The target was a cupin type-2 domain-containing protein from an unclassified Streptomyces.

Target sequence, possibly a single domain of the protein: MRFANGDTYRFAAYWDCLPGGPCRGNHYHLDKTEVMFVISGELRAAYYDLDTGQRFDTVLVAGDLVTVHPRLVHSYMALSPTQVVEVASHAYSPSDTHPYVLL

Starting nanobody (VHH) binder, numbered sequentially along the chain: QVQLQESGGGLVQAGESLRLSCAASGGTFSNYVMGWFRQAPGKEREFVASISSSGYPLYAMDFVKGRFTISRDNSKNTLYLQMNSLKPEDTAVYYCAAHGGTVVFNRPSKYDYWGQGTQVTVSS

The two are predicted to dock like this:
Amino acid sequence: MRFANGDTYRFAAYWDCLPGGPCRGNHYHLDKTEVMFVISGELRAAYYDLDTGQRFDTVLVAGDLVTVHPRLVHSYMALSPTQVVEVASHAYSPSDTHPYVLL
Amino acid sequence: QVQLQESGGGLVQAGESLRLSCAASGGTFSNYVMGWFRQAPGKEREFVASISSSGYPLYAMDFVKGRFTISRDNSKNTLYLQMNSLKPEDTAVYYCAAHGGTVVFNRPSKYDYWGQGTQVTVSS
Repeated sequence: MRFANGDTYRFAAYWDCLPGGPCRGNHYHLDKTEVMFVISGELRAAYYDLDTGQRFDTVLVAGDLVTVHPRLVHSYMALSPTQVVEVASHAYSPSDTHPYVLL
Repeated sequence: QVQLQESGGGLVQAGESLRLSCAASGGTFSNYVMGWFRQAPGKEREFVASISSSGYPLYAMDFVKGRFTISRDNSKNTLYLQMNSLKPEDTAVYYCAAHGGTVVFNRPSKYDYWGQGTQVTVSS
């Protein structure tokens, strides 16, 4: 699977989340790049860039497209029922999923 | 506080290439996420590409065919857009934009600083 930037994304995933459920993420990867598209809903997002030390919080809504690069800590909490599709350079890997709590 | 100035636009034939540049001044360029947007007459400003301070890009989905490449040179405080295989529908004013967050976005409302734009016209 190849995208317009010339990168190869080998995996795709769909997920959803509901308000009151557990946060998704609270981790980072050393090798994995993800591109995330919000299909519907409202998603509180927190990011922490391990290379720059910068924290960034936002709300993602339908139509938002976001790159989650290596060494970017990411955490999500649904503010309304939310559906997401993402593509990734690597499959899920427990050895490349490093806990880091932001939310 | 950062000022952005685009250059490199012009009139070209379909199938040709252009490289746009965006010079940044008045701030620390390496701290910004940078983006390119475009606006055709009578249309809303649309996302083309953006790039993190560390060089991780995001492209609009309609560029899945790999015609455009965003890049940056932090030592020259310059953002680039390489546009290959240009088509008449690429005709627009192209805008450089910046925001101080860590994450690349496709939405113009996330960007705080904008250039004046450079015209690209692609004739058939």

All structures and binding effects described here were predicted from computer models, and none was measured.

## Mutant 1: Pro57 to Thr

With Pro57 changed to Thr in CDR2, the binder was predicted to outbind the starting design. Both residues formed a backbone hydrogen bond to target Thr67, and binder Gly66 gained one to target Asn5. Removing the rigid proline ring may have let the loop settle more comfortably. This mutant became the baseline, the best design so far.

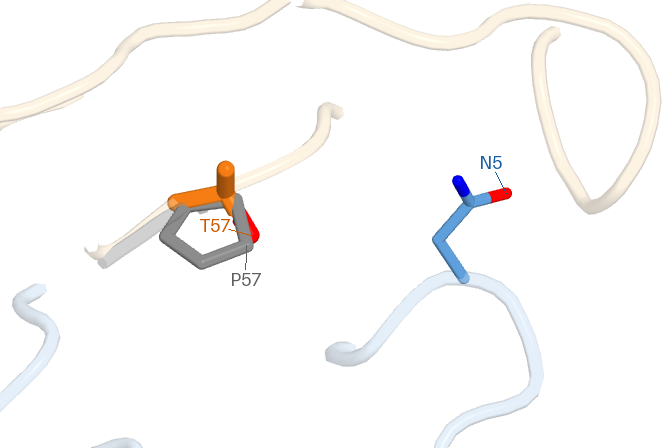
Binder Pro57 to Thr near target Asn5, with the old side chain in gray, the new one in orange and target residues in blue. Only one of the repeated predictions is pictured each time, with dashes for its possible hydrogen bonds; the text goes by what most predictions agree on, which may be fewer bonds.

## Mutant 2: Arg107 to Val

For Arg107 to Val in CDR3, predicted binding deteriorated sharply relative to the baseline. The arginine had formed a salt bridge with target Asp64 and a hydrogen bond to the backbone of target Val59. A short, uncharged valine side chain can supply neither, which probably explains why the mutant could not be placed reliably on the target. Arg107 was retained.

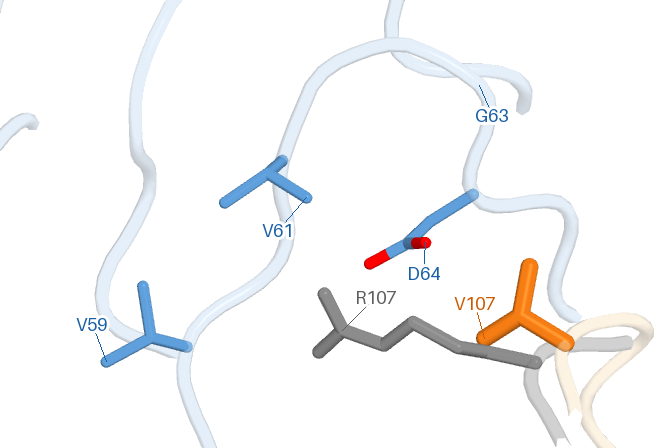
Binder Arg107 to Val, with target Val59, Val61, Gly63 and Asp64.

## Mutant 3: Thr102 to Ser and Lys110 to Gln

Introducing Thr102 to Ser and Lys110 to Gln into CDR3 greatly raised the predicted affinity. Ser102 kept the threonine's hydrogen bond to target Asp49 and added bonds to target Thr52 and Gln54, perhaps because the smaller residue fitted this polar patch more freely. Gln110 exchanged the lysine's hydrogen bond to target Thr58 for packing against target Phe56. Elsewhere, binder Thr57 gained a hydrogen bond to target Asp7, while binder Gly66 lost its bond to target Asn5. Neither mutation could be credited alone, and both entered the baseline.

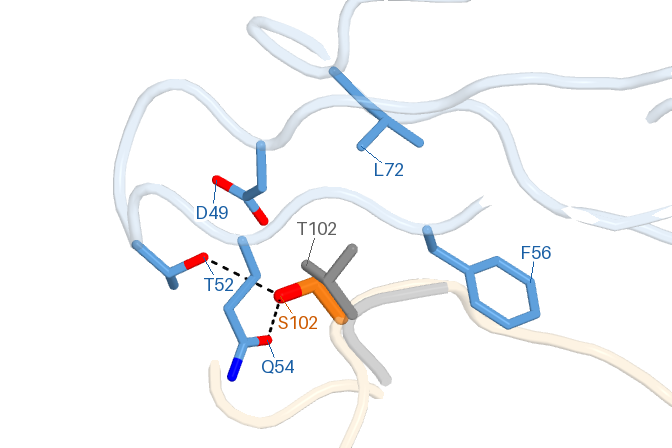
Binder Thr102 to Ser, with target Asp49, Thr52, Gln54, Phe56 and Leu72.

## Mutant 4: Val103 to Trp

When Val103 to Trp was modeled in CDR3, the complex was strongly destabilized. The valine had rested against target Tyr47, Phe56 and Leu72, a hydrophobic cluster on the strands. No dependable binding arrangement emerged with tryptophan, suggesting that its indole ring was too large for the space. The baseline kept valine.

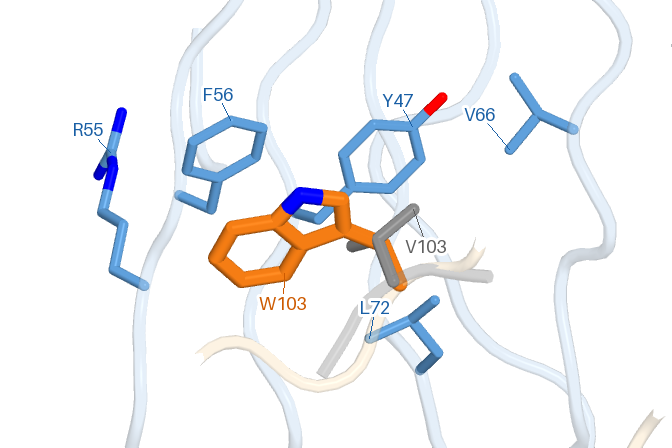
Binder Val103 to Trp, with target Tyr47, Arg55, Phe56, Val66 and Leu72.

## Mutant 5: Val103 to Ile and Asn106 to Ser

Carrying Val103 to Ile and Asn106 to Ser in CDR3, the binder was expected to underperform the baseline. Isoleucine met the same hydrophobic target residues as valine. Ser106 preserved the asparagine's hydrogen bonds to the backbone of target Leu65, but lost the bond to the backbone of target Gly63 and the packing on target Asp64. The serine's shorter reach was a plausible cause, although a cost from isoleucine could not be excluded. Neither mutation was kept.

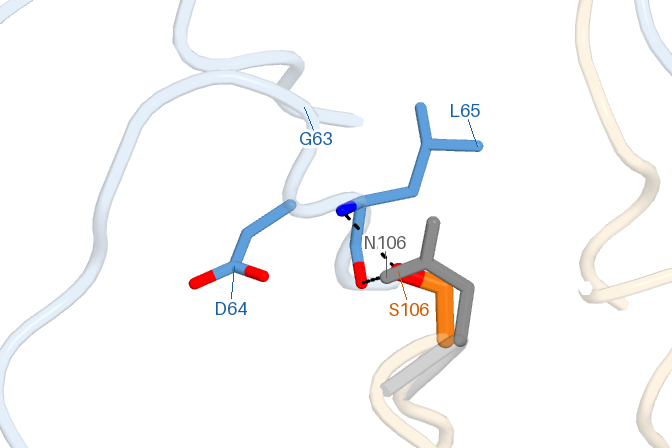
Binder Asn106 to Ser, with target Gly63, Asp64 and Leu65.

## Mutant 6: His99 to Lys

With His99 to Lys in CDR3, computed binding improved over the baseline. Neither residue touched the target consistently. The mutant even lost the bond between binder Thr57 and target Asp7, along with the packing of binder Met61 on target Phe37 and binder Ser102 on target Asp49. The contacts therefore did not explain the gain. Lys99 was carried forward into the new baseline.

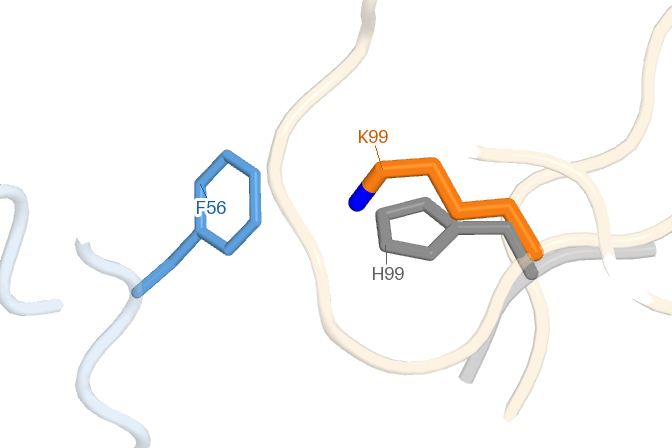
Binder His99 to Lys, with target Phe56.

## Mutant 7: Thr57 to Gln and Gly101 to Asn

Introducing Thr57 to Gln in CDR2 and Gly101 to Asn in CDR3 lowered the predicted affinity. Gln57 maintained the backbone bond to target Thr67. Whereas the glycine had only grazed target Gln54, Asn101 lay against target Phe56, and binder Gly100 and Ser102 gained backbone bonds to target Gln54. Binder Val103, however, lost contact with target Leu72. The new polar contacts may have come at the expense of hydrophobic fit, though neither mutation was tested alone. Both were discarded.

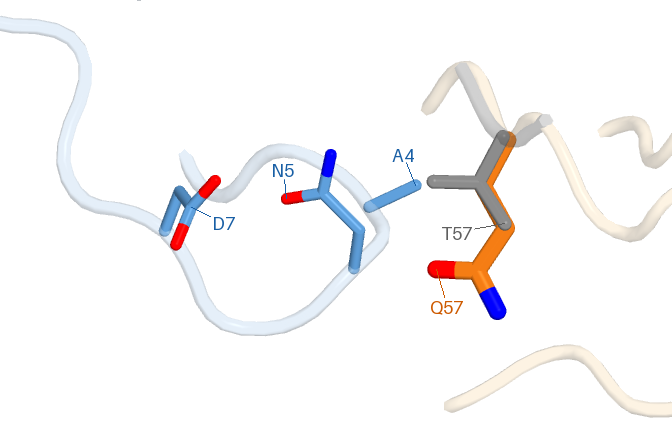
Binder Thr57 to Gln, with target Ala4, Asn5 and Asp7.

## Mutant 8: Phe105 to Gly and Asn106 to Ser

When Phe105 to Gly and Asn106 to Ser were modeled together in CDR3, the complex was severely destabilized, and its geometry became uncertain. The phenyl ring had covered target Phe56, Leu60, Asp64 and Val66, a largely nonpolar surface that glycine has no side chain to bury. Since Ser106 had been compatible with a defined complex in mutant 5, loss of the ring was probably the larger problem. The baseline was unchanged.

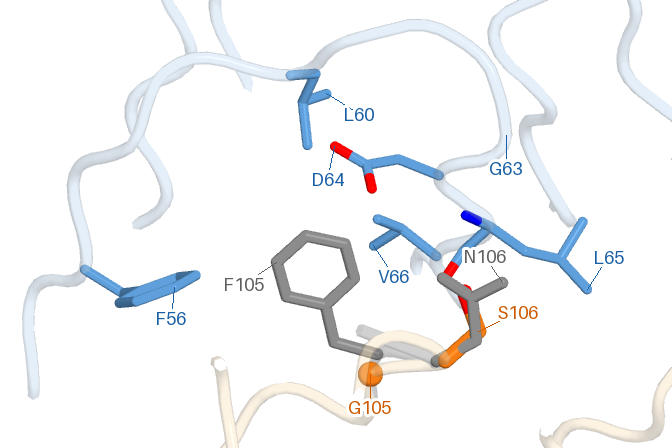
Binder Phe105 to Gly and Asn106 to Ser, overlaid on the baseline's pose, with target Phe56, Leu60 and Gly63 to Val66.

## Mutant 9: Gly100 to Arg

With Gly100 changed to Arg in CDR3, the binder was predicted to track the baseline closely. Neither residue made lasting contact with the target, so the long side chain apparently had room but no partner. Binder Lys99 gained packing on target Phe56, while binder Leu58 lost its contact with target Val35. The mutation was not adopted.

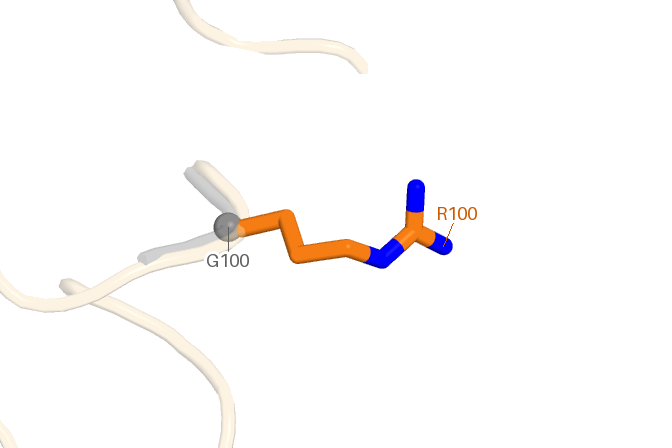
Binder Gly100 to Arg, with no target residue near enough to be drawn.

## Mutant 10: Leu58 to Met and Tyr59 to Ile

For Leu58 to Met with Tyr59 to Ile, both in CDR2, predicted binding fell far below the baseline. The leucine had packed against target Val35, Leu65 and Val66, and methionine exchanged Val35 for Thr67. Position 59 touched the target only lightly with either residue. The binder shifted, losing the backbone bond from its Thr57 to target Thr67, as well as the packing of its Val103 on target Leu72 and its Gln110 on target Phe56. A change of shape in CDR2 thus seemed to disturb CDR3 as well. The pair was rejected.

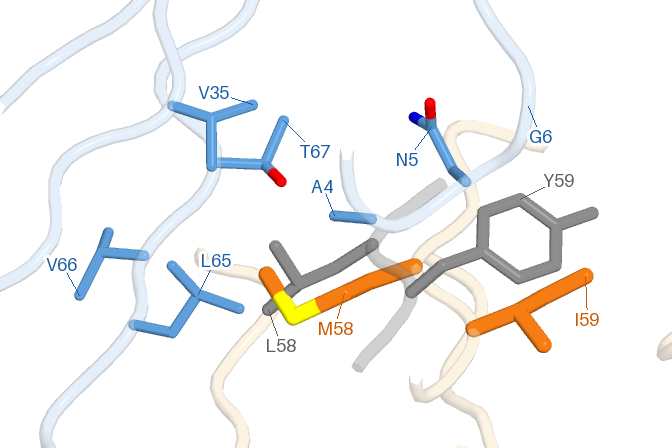
Binder Leu58 to Met and Tyr59 to Ile, with target Ala4 to Gly6, Val35 and Leu65 to Thr67.

## Mutant 11: Tyr56 to Trp

Introducing Tyr56 to Trp into CDR2 left the predicted affinity about the same. Both aromatic rings lay against His69 and Pro70 in a target loop. This site appeared open enough to accept a larger ring, but offered it no additional partner. Tyrosine stayed in the baseline.

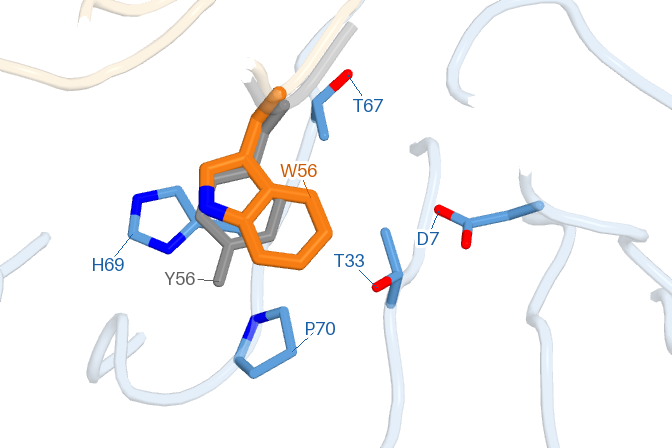
Binder Tyr56 to Trp, with target Asp7, Thr33, Thr67, His69 and Pro70.

## Mutant 12: Gly55 to Glu

When Gly55 to Glu was modeled in CDR2, the stability of the complex was essentially unaffected. Neither residue engaged the target steadily, so the added charge probably remained in solvent. Binder Met61 regained contact with target Phe37, without evident benefit. The mutation was not carried forward.

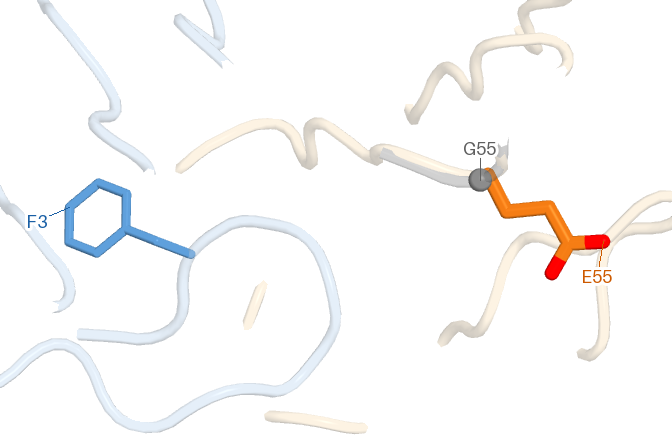
Binder Gly55 to Glu, with target Phe3.

## Mutant 13: Val104 to Thr and Asn106 to Arg

Carrying Val104 to Thr and Asn106 to Arg in CDR3, the binder was expected to underperform the baseline by a wide margin. Binder Val104 and Asn106 had paired backbone to backbone with target Thr67 and Leu65, respectively, as neighboring strands do in a sheet. The mutant had no well-defined position on the target. A bulky arginine in place of the compact asparagine, or a polar hydroxyl at position 104, could have upset this pairing. Both mutations were dropped.

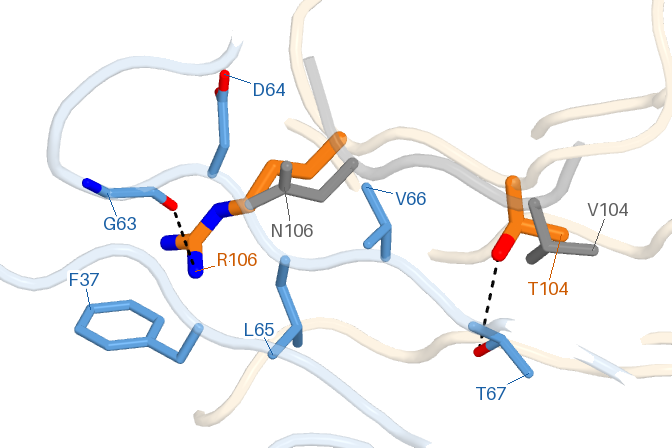
Binder Val104 to Thr and Asn106 to Arg, with target Phe37 and Gly63 to Thr67.

## Mutant 14: Thr57 to Pro

With Thr57 to Pro, which restored the starting CDR2 residue, computed binding deteriorated greatly. The backbone bond to target Thr67 survived, but the binder moved on the target. In agreement with mutant 1, this suggested that proline's constrained backbone suited the site poorly even when the local hydrogen bond was satisfied. Threonine was retained.

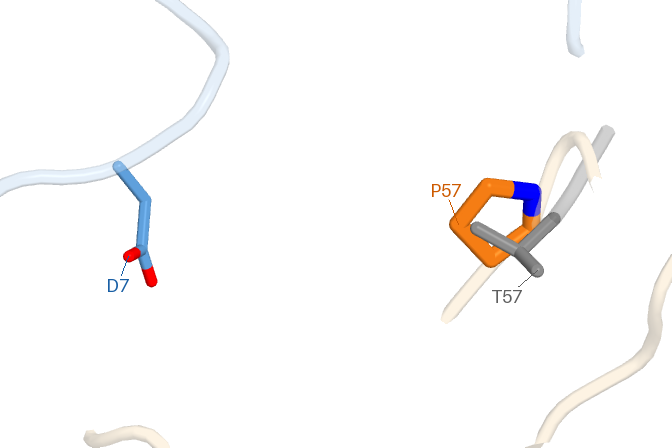
Binder Thr57 to Pro, with target Asp7.

## Mutant 15: Leu58 to Val

Introducing Leu58 to Val into CDR2 sharply lowered the predicted affinity. Valine lost the leucine's contacts with target Val35, Leu65 and Val66, resting instead on target Thr67 as the binder changed position. Although still hydrophobic, it was probably too short to reach the nonpolar patch. The baseline kept leucine.

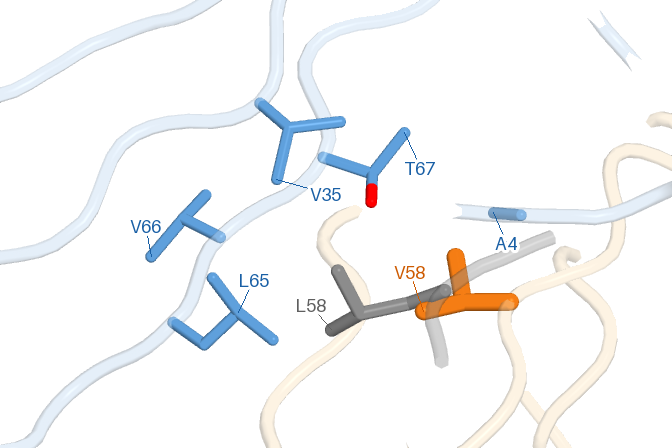
Binder Leu58 to Val, with target Ala4, Val35 and Leu65 to Thr67.

## Mutant 16: Leu58 to Gln

When Leu58 to Gln was modeled, the complex was strongly destabilized. Glutamine still touched target Leu65 and formed a hydrogen bond to target Thr67, but lost target Val35 and Val66. The binder was again displaced, and its Thr57 lost the backbone bond to target Thr67. New contacts elsewhere, including a backbone bond from binder Asn31 to target Gln54, did not compensate. Taken with the methionine and valine mutants, this implied that the site favored both the shape and the nonpolar character of leucine, which was retained.

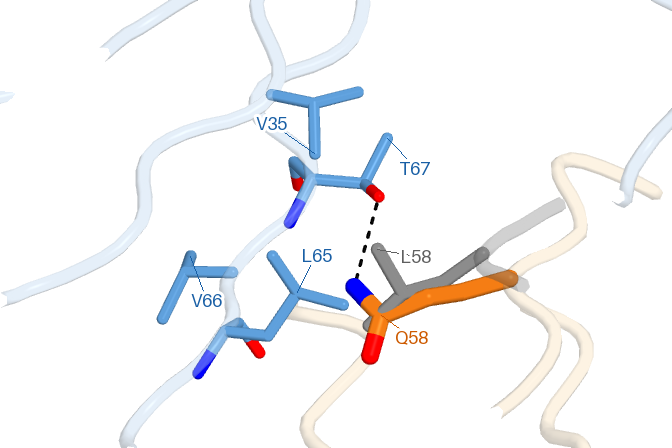
Binder Leu58 to Gln, with target Val35 and Leu65 to Thr67.

## Mutant 17: Arg107 to Tyr

With Arg107 changed to Tyr in CDR3, the binder was predicted to fall far short of the baseline, and no trustworthy arrangement was obtained. Tyrosine is large and can donate a hydrogen bond, but cannot form a salt bridge with target Asp64. Since valine had fared similarly, the arginine's positive charge and reach probably mattered more than bulk. Arg107 remained in place.

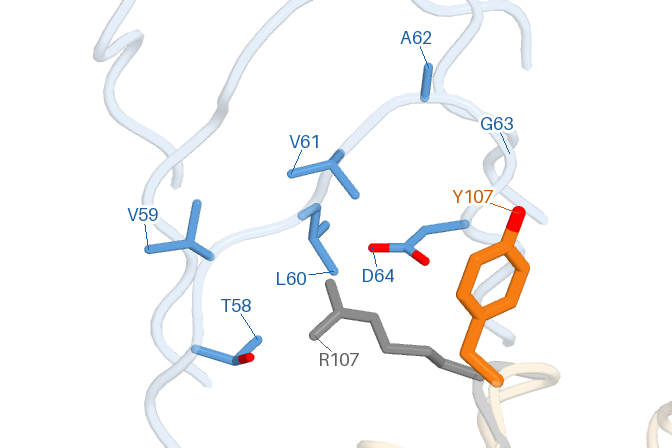
Binder Arg107 to Tyr, with target Thr58 to Asp64.

## Mutant 18: Thr57 to Val and Tyr59 to Ala

For Thr57 to Val with Tyr59 to Ala in CDR2, predicted binding was much weaker than that of the baseline. Val57 packed on target Asn5 but lacked the backbone bond to target Thr67. Ala59 settled against target Ala4, whereas the tyrosine had brushed target Asn5 and Leu65. Binder Leu58 also lost contact with target Val66, suggesting that CDR2 had loosened from the target strand, although the responsible mutation was not isolated. Neither was kept.

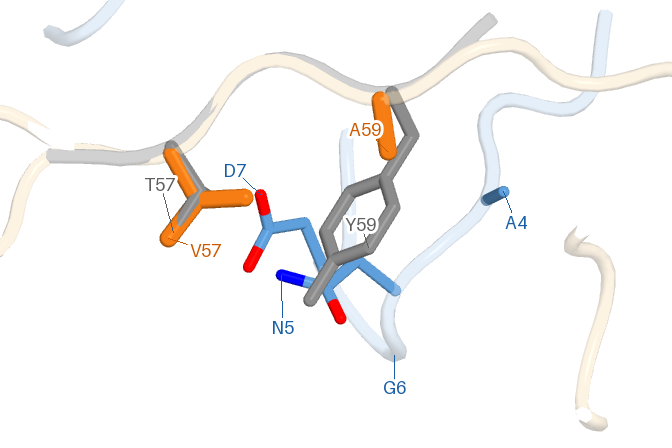
Binder Thr57 to Val and Tyr59 to Ala, with target Ala4 to Asp7.

## The final design and the target's preferences

The best design was mutant 6, which combined Pro57 to Thr, His99 to Lys, Thr102 to Ser and Lys110 to Gln. It was predicted to bind far better than the starting nanobody, with a confidently modeled interface.

Final sequence: QVQLQESGGGLVQAGESLRLSCAASGGTFSNYVMGWFRQAPGKEREFVASISSSGYTLYAMDFVKGRFTISRDNSKNTLYLQMNSLKPEDTAVYYCAAKGGSVVFNRPSQYDYWGQGTQVTVSS

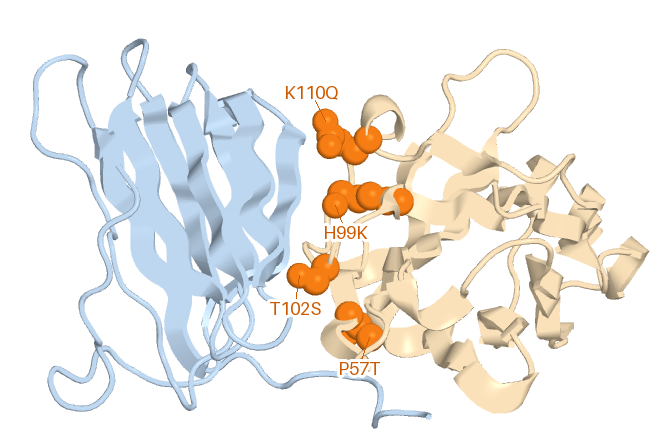
The final complex, with the target in pale blue, the binder in pale orange and the side chains that differ from the start as orange spheres.

The predictions favored a binder that followed the target strand from Gly63 to Thr67, anchored by backbone hydrogen bonds from binder Thr57, Val104 and Asn106. Hydrophobic side chains of matched size surrounded this pairing: leucine at binder position 58 against target Val35, Leu65 and Val66, a compact valine at 103 against target Tyr47, Phe56 and Leu72, and phenylalanine at 105 over target Phe56, Leu60 and Val66. At binder position 56, either tyrosine or tryptophan suited target His69 and Pro70.

The favored polar side chains on the binder were Arg107 opposite target Asp64, Asn106 reaching the target backbone, and, as a jointly tested pair, Ser102 beside target Asp49 with Gln110 against target Phe56. Lys99 was preferred for reasons the contacts did not reveal, while binder positions 55 and 100 accepted charged residues without benefit. The predictions argued against proline at 57, shorter or polar residues at 58, a bulky ring at 103 and loss of the positive charge at 107. On the evidence of paired mutations only, they also discouraged removing Phe105 or replacing Asn106 or Tyr59.